# Editing a helical minibinder against a quinone methyltransferase

The starting design, an 83-residue minibinder, laid its first two helices against a demethylmenaquinone methyltransferase/2-methoxy-6-polyprenyl-1,4-benzoquinol methylase from Actinomycetota. All structures and binding outcomes here came from computation, not measurement.

Target sequence: MSEHDDGVPDLVAKAVDRARELEFGYSCEHPVGPLLATLAAAVPRRGRILELGTGAGVGVAWIVSGLSGRADVTVRTVELDAALAAEVAVDLPEWVEVITGDGEALLPGLGRFDLIFADAPAGKWSGLELTLDAVRPGGMLIVDDMDLDQYANPDHRASTAAVRTTLTTDPRLVTTELPVGSGIILATRRG

Starting design: MKYDARLEKFFKAFEKALSGASPEDFEKYAKKFFLGAERLYLRFMKEAEKNGGEDVEEVIRIYARVMKRMIKTYERKKEEKKK

Modelled complex:
């Protein structure tokens, strides 16, 4: 059976099926998945990629799909739920590092990265400065779930607006907001 | 990828998680891993049947072995947490 049936790589298709089985929402809706793959392909030689929030594995699957033919890139994905992390890891290549833990607690020790995908509360709504510190000069940060209209809770909208303000006003960053998926902010750290 | 290696990877994560779990989280982690093992079994069975069914007996055997190991590990770790 060809992966062409859905227009997505087999690894991504497996992760999407898992997301449906687990009733996981917001799984890199088009065109966010291909965007992640594109950005992953652009990381420099011996580049390092971090995902905060493995979830059902859709994001890391897209990242991996963008690295076809690259043996020089490090990929780390962090998931708080040990059992979910273990289940996802079964379908990922051995060279992908799946790390169980609290992203906010782990960030200071993870090193710095050429691409960070912030897809969990940790490192996004809490500990955002730790995430920004982990982006290498010239590196990129992609943050999802930034569309305020998807949140009914005023406190949730306010905290999201604060994240957007930080990302769009931080002098270290060149930032754009993309009205796709759940609301995407894309930022490059100045070199 | 061989089914045995895939389930062994999952089992090792289970063992590590239970060893590191606080007494408060132990039962929650165990429950999540047992549910995850069931999901992996069902997925592996679908894969085996899609590939002509030749591996079905292998998947059943490996799952039974891993499940026995998970139960034994759970019981041992549960006794250790009582101390």
């Amino acid at each position: 059976m060809s992966e062409h049936d859905d227009g997505v790589p087999d690894l991504v298709a497996k992760a999407v099926d898992r997301a449906r089985e687990l009733e996981f929402g917001y799984s890199c809706e088009h065109p966010v998945g291909p965007l992640l793959a594109t950005l992953a392909a652009a990381v420099p030689r011996r580049g390092r990629i971090l995902e905060l929030g493995t979830g059902a594995g859709v994001g890391v699957a897209w990242i991996v799909s963008g690295l076809s033919g690259r043996a020089d890139v490090t990929v780390r994905t962090v998931e708080l739920d040990a059992a979910l992390a273990a289940e996802v890891a079964v379908d990922l290549p051995e060279w992908v590092e799946v790390i169980t833990g609290d992203g906010e607690a782990l960030l200071p020790g993870l090193g710095r990265f050429d691409l960070i995908f912030a897809d969990a509360p940790a490192g996004k709504w809490s500990g955002l400065e730790l995430t920004l510190d982990a982006v290498r000069p010239g590196g990129m940060l992609i943050v999802d779930d930034m569309d305020l209209d998807q949140y009914a809770n005023p406190d949730h909208r306010a905290s999201t607006a604060a994240v957007r303000t930080t990302l769009t006003t931080d002098p270290r960053l060149v930032t754009t907001e993309l009205p796709v998926g759940s609301g995407i902010i894309l930022a490059t750290r100045r070199g | 990828m061989k089914y045995d290696a895939r389930l062994e990877k999952f089992f090792k994560a289970f063992e590590k998680a239970l060893s590191g779990a606080s007494p408060e989280d132990f039962e929650k982690y165990a429950k999540k891993f047992f549910l995850g093992a069931e999901r992996l079994y069902l997925r592996f069975m679908k894969e085996a049947e899609k590939n002509g069914g030749e591996d079905v007996e292998e998947v059943i055997r490996i799952y039974a072995r891993v499940m026995k190991r998970m139960i034994k590990t759970y019981e041992r770790k549960k006794e250790e947490k009582k101390k």

Binder residues Lys9, Phe10, Ala13, Phe33, Leu40 and Phe44 covered the target helix running from Ala82 to Asp91. Around them, binder Arg6, Lys32, Arg39 and Arg43 formed salt bridges with target Asp91, Asp81, Glu87 and Glu21, respectively. Each mutant was made from, and compared with, the best design so far, called the template.

## p.Phe33Arg and p.Arg39Lys

Together, p.Phe33Arg and p.Arg39Lys in helix 2 were strongly disfavored by the calculation. Phe33 had covered target Ala82, Ala83 and Ala86, while Arg39 had met target Leu22 and Glu87. The mutant could not be placed reliably. A charge on the alanine patch was a plausible cause, though neither edit was tested alone.

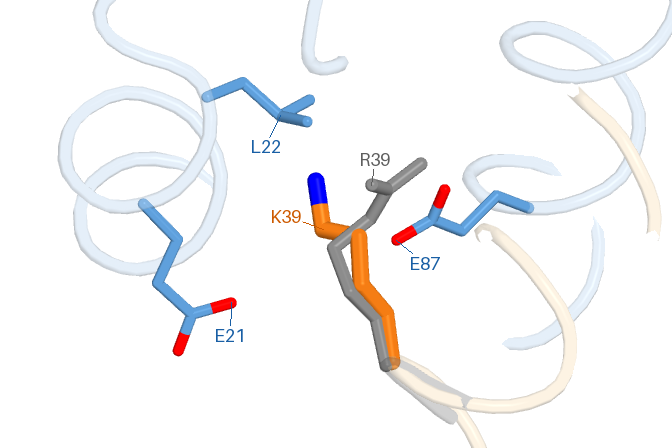
The p.Arg39Lys edit, overlaid on the template's pose near target Glu21, Leu22 and Glu87, with the old side chain gray, the new one orange and target residues blue. Here and below, any dashes link polar atoms that lie close in one sampled model; a bond that most other predictions lack is treated as absent in the text.

## p.Tyr29Gln and p.Glu58Lys

With p.Tyr29Gln in helix 2 and p.Glu58Lys in helix 3, computed binding went up. Neither original residue had held a stable contact. Gln29 grazed target Ala82 and Ala83, Lys58 made no lasting contact, and binder Lys32 now packed against target Asp81. These small shifts left the gain largely unexplained. Both edits entered the template.

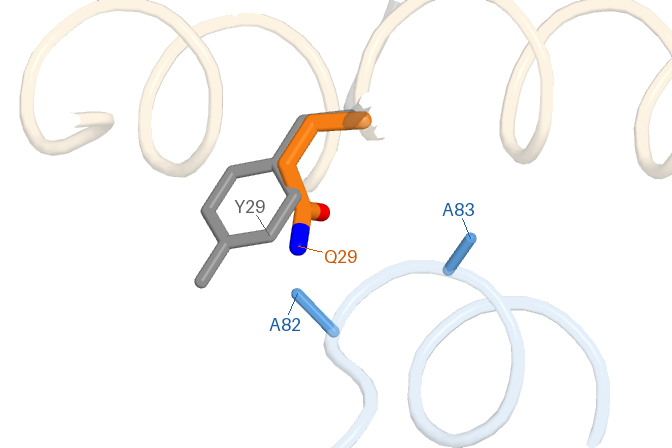
The p.Tyr29Gln edit beside target Ala82 and Ala83.

## p.Lys9Asp and p.Phe44Leu

The mutant carrying p.Lys9Asp in helix 1 and p.Phe44Leu in helix 2 came out far behind in the prediction. Lys9 had lain against target Ala89 and hydrogen-bonded to its backbone, and Phe44 had covered target Val90. Both smaller replacements lost their contacts, perhaps for lack of reach. Binder Ala13 also lost its packing on target Ala86.

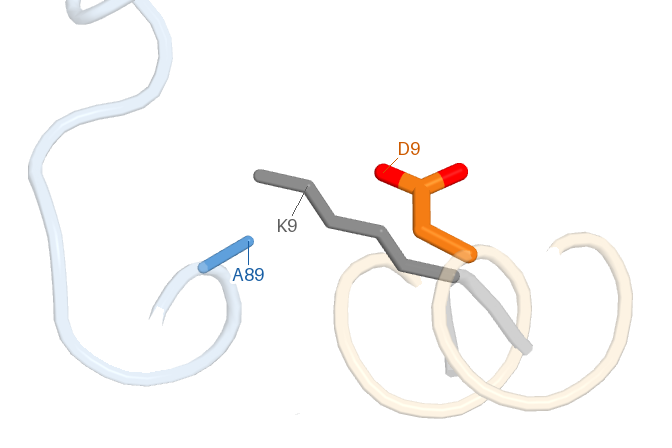
The p.Lys9Asp edit beside target Ala89.

## p.Leu40Val

The helix 2 edit p.Leu40Val was favored by the calculation. Valine packed against target Glu87 and Val90, as leucine had. Binder Arg43 gained packing on target Glu87 and Arg6 a hydrogen bond to the target's Val90 backbone, although Lys9 lost its bond to target Ala89. The shorter side chain may have let the helices settle together more comfortably. This mutant became the template.

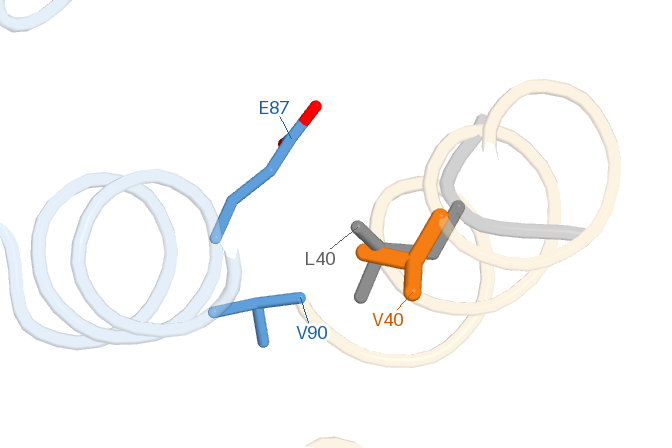
The p.Leu40Val edit with target Glu87 and Val90.

## p.Lys9Gln and p.Glu47Arg

Computed binding went down when p.Lys9Gln was combined with p.Glu47Arg in helix 2. Gln9 gave up the light contact Lys9 had with target Ala89 and Glu94. Glu47 had brushed target Lys14, and arginine now brought a like charge close to it. Binder Arg6 also lost its salt bridge to target Asp91. Repulsion may have contributed, but the pairing obscured each edit's share.

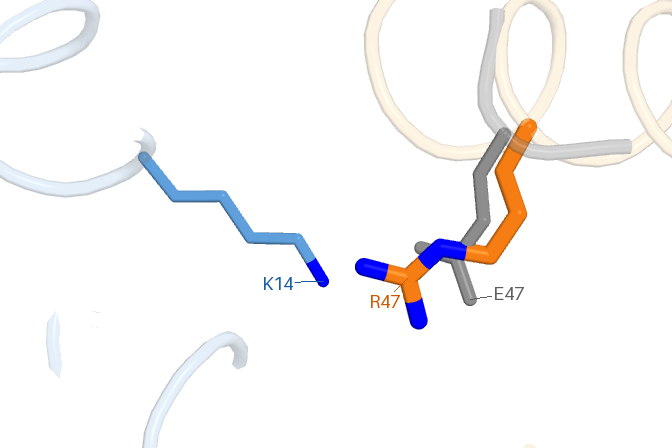
The p.Glu47Arg edit near target Lys14.

## p.Phe10Leu

On its own, p.Phe10Leu in helix 1 sent computed binding sharply down. The phenylalanine ring had spanned target Ala86, Glu87 and Val90, whereas leucine reached only Val90. Being hydrophobic was apparently not enough here, and the ring's breadth seemed necessary to cover neighboring turns of the target helix.

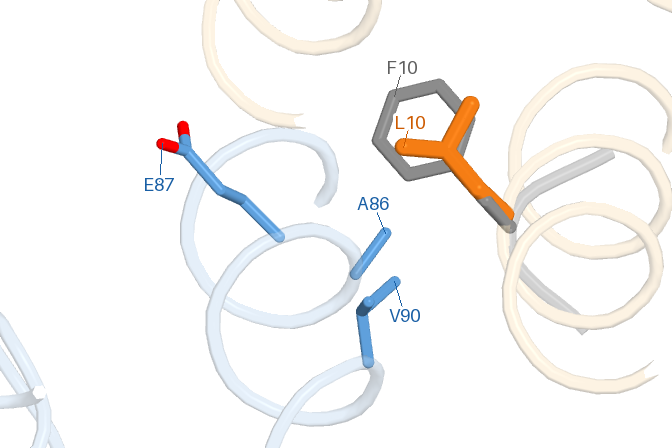
The p.Phe10Leu edit with target Ala86, Glu87 and Val90.

## p.Val40Leu and p.Lys50Gln

The helix 2 pair p.Val40Leu and p.Lys50Gln came out behind in the prediction. Leu40 kept valine's partners, target Glu87 and Val90, but binder Arg43 no longer packed on Glu87. Neutral Gln50 dropped the salt bridge that Lys50 had made with target Glu3. The result agreed with the earlier preference for valine, though the lost charge could also have mattered.

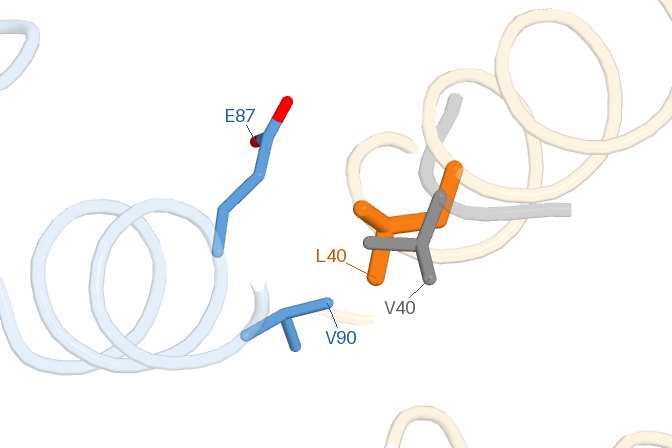
The p.Val40Leu edit with target Glu87 and Val90.

## p.Ala13Phe

With p.Ala13Phe in helix 1, the design came out ahead in the prediction. Alanine had only skimmed target Ala86. Phenylalanine covered target Ala85, Ala86 and Ala89 and reached Val98 on a strand, and binder Lys9 regained its hydrogen bond to the Ala89 backbone. The small target alanines probably left room for a ring to bury nonpolar surface. The edit was carried forward.

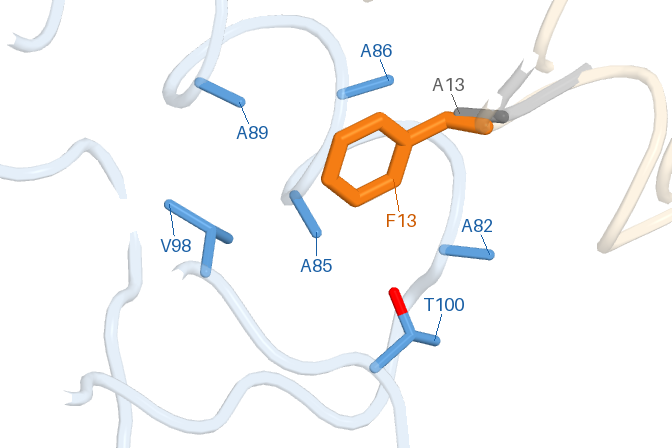
The p.Ala13Phe edit among target Ala85, Ala86, Ala89 and Val98.

## p.Ala17Leu

One turn along helix 1, p.Ala17Leu was disfavored by the calculation. Leucine turned a glancing contact with target Ala82 into real packing, while binder Arg43 lost its hydrogen bond to the target's Glu87 backbone. The added contact brought no predicted benefit, and the reason for the decline was unclear.

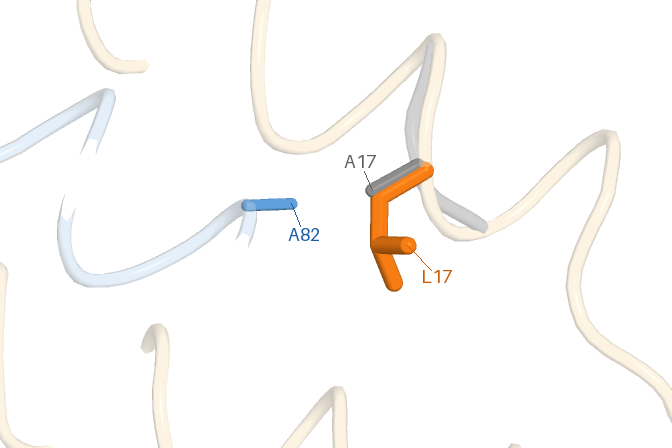
The p.Ala17Leu edit beside target Ala82.

## p.Phe13Thr and p.Phe33Ile

Combining p.Phe13Thr with p.Phe33Ile left the mutant far behind in the prediction, without a dependable binding pose. Between them, the two rings had covered the target's alanine patch from Ala82 to Ala89, plus Val98. The smaller, branched replacements probably could not cover that surface, although their separate effects were unknown.

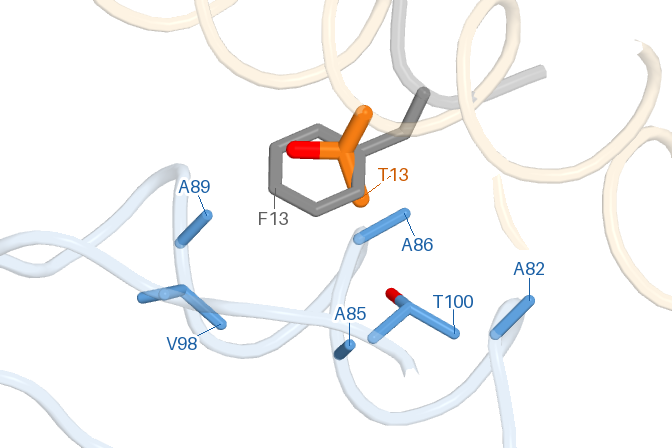
The p.Phe13Thr edit near target Ala85, Ala86, Ala89 and Val98.

## p.Ala17Asn

After p.Ala17Asn, computed binding stayed about level. Asparagine packed on target Ala82, which alanine had hardly reached. Binder Arg43 lost the same backbone hydrogen bond as in the Leu17 mutant, so that loss alone was unlikely to explain leucine's result.

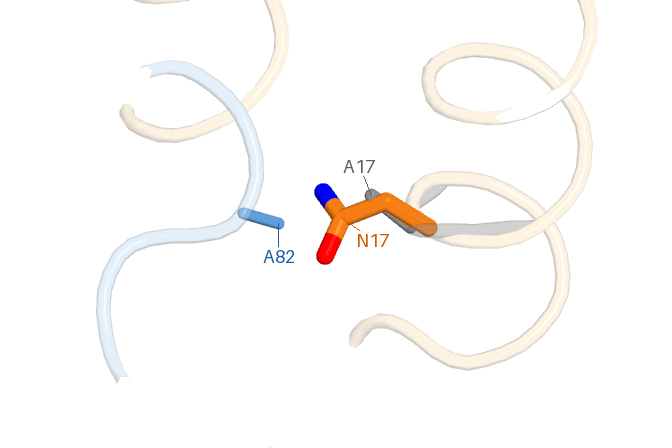
The p.Ala17Asn edit beside target Ala82.

## p.Lys9Arg and p.Arg39Val

The mutant with p.Lys9Arg and p.Arg39Val came out roughly even in the prediction and was not kept. Arg9 retained lysine's contacts with target Ala89 and added hydrogen bonds to the backbone of target Leu92, Pro93 and Val96, a job suited to its guanidinium group. Val39 lost arginine's packing on target Leu22 and its salt bridge to Glu87. A gain may have offset a loss, or neither mattered much.

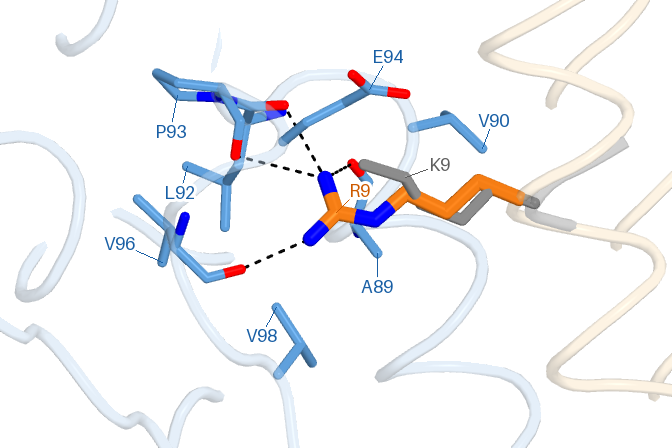
The p.Lys9Arg edit with target Ala89, Leu92, Pro93 and Val96.

## p.Ala17Gln

The edit p.Ala17Gln left computed binding essentially unchanged, and alanine stayed. Glutamine also packed more fully on target Ala82, with no other contacts altered. This position at the rim seemed to tolerate polar amides better than leucine, without rewarding extra contact.

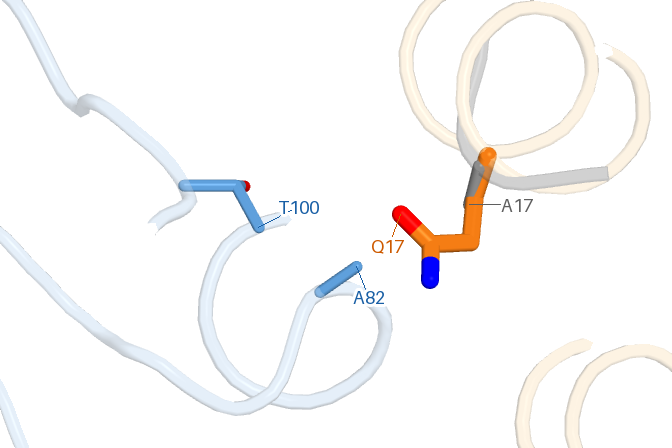
The p.Ala17Gln edit near target Ala82 and Thr100.

## p.Val40Lys

For p.Val40Lys, computed binding went down. Lysine kept valine's packing on target Glu87 and Val90, and added a hydrogen bond to the Glu87 backbone and a salt bridge to Asp91. However, it placed a positive charge near target Arg18, and binder Lys9 lost its bond to target Ala89. Repulsion and extra bulk may have outweighed the new polar contacts.

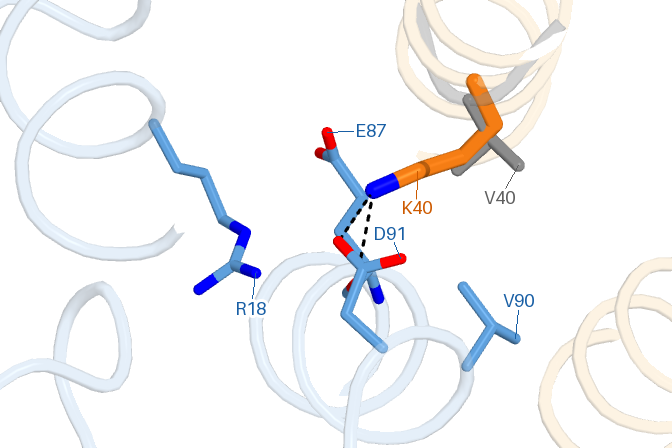
The p.Val40Lys edit among target Arg18, Glu87, Val90 and Asp91.

## p.Leu42Asn and p.Arg43Ser

Together, p.Leu42Asn and p.Arg43Ser in helix 2 were neither favored nor disfavored by the calculation, and the template stood. Position 42 made no lasting contact either way. Arg43 had bonded to target Asp91 and the Glu87 backbone while sitting near target Arg18, whereas serine only brushed target Lys14. Relief from repulsion may have balanced the lost bonds.

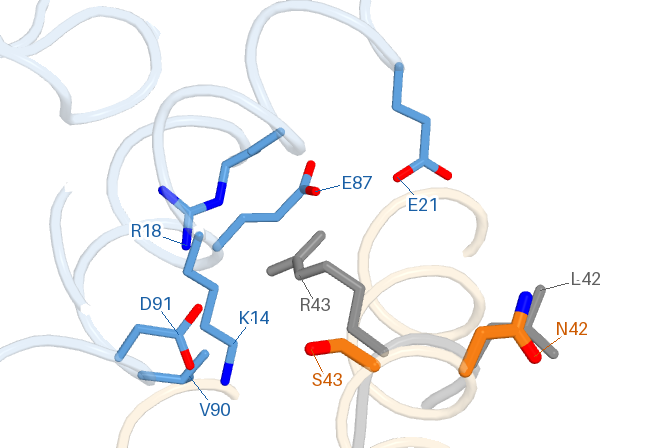
The p.Arg43Ser and p.Leu42Asn edits near target Lys14, Arg18, Glu87 and Asp91.

## The resulting design

The best design carried p.Ala13Phe, p.Tyr29Gln, p.Leu40Val and p.Glu58Lys. It came out far ahead of the start in the prediction, with a confidently modelled interface.

Final sequence: MKYDARLEKFFKFFEKALSGASPEDFEKQAKKFFLGAERVYLRFMKEAEKNGGEDVEKVIRIYARVMKRMIKTYERKKEEKKK

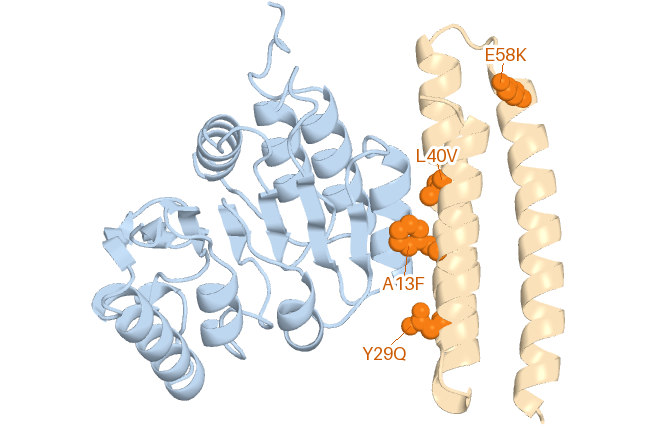
The final complex, with the target pale blue, the binder pale orange and side chains that differ from the start as orange spheres.

## What this target wants from a binder

The predictions favored broad aromatic coverage of the target's alanine-rich helix and a compact nonpolar residue beside its Val90. Single edits supported phenylalanine at binder positions 10 and 13, and valine over leucine or lysine at 40. Phe33 and Phe44 also looked worth keeping, though they were only changed in pairs.

Around this core, the predictions leaned toward lysine or arginine at binder position 9, able to reach the target backbone at Ala89. Binder Arg6, Lys32 and Glu47 complemented target Asp91, Asp81 and Lys14, respectively. Arg39 and Arg43 appeared more negotiable, each being replaced in a paired mutant at little computed cost.

The changes to avoid, by these calculations, were shrinking the aromatic residues, putting leucine at binder position 17 and, more tentatively, adding positive charge near target Lys14 or Arg18. Extra contacts alone did not ensure better predicted binding.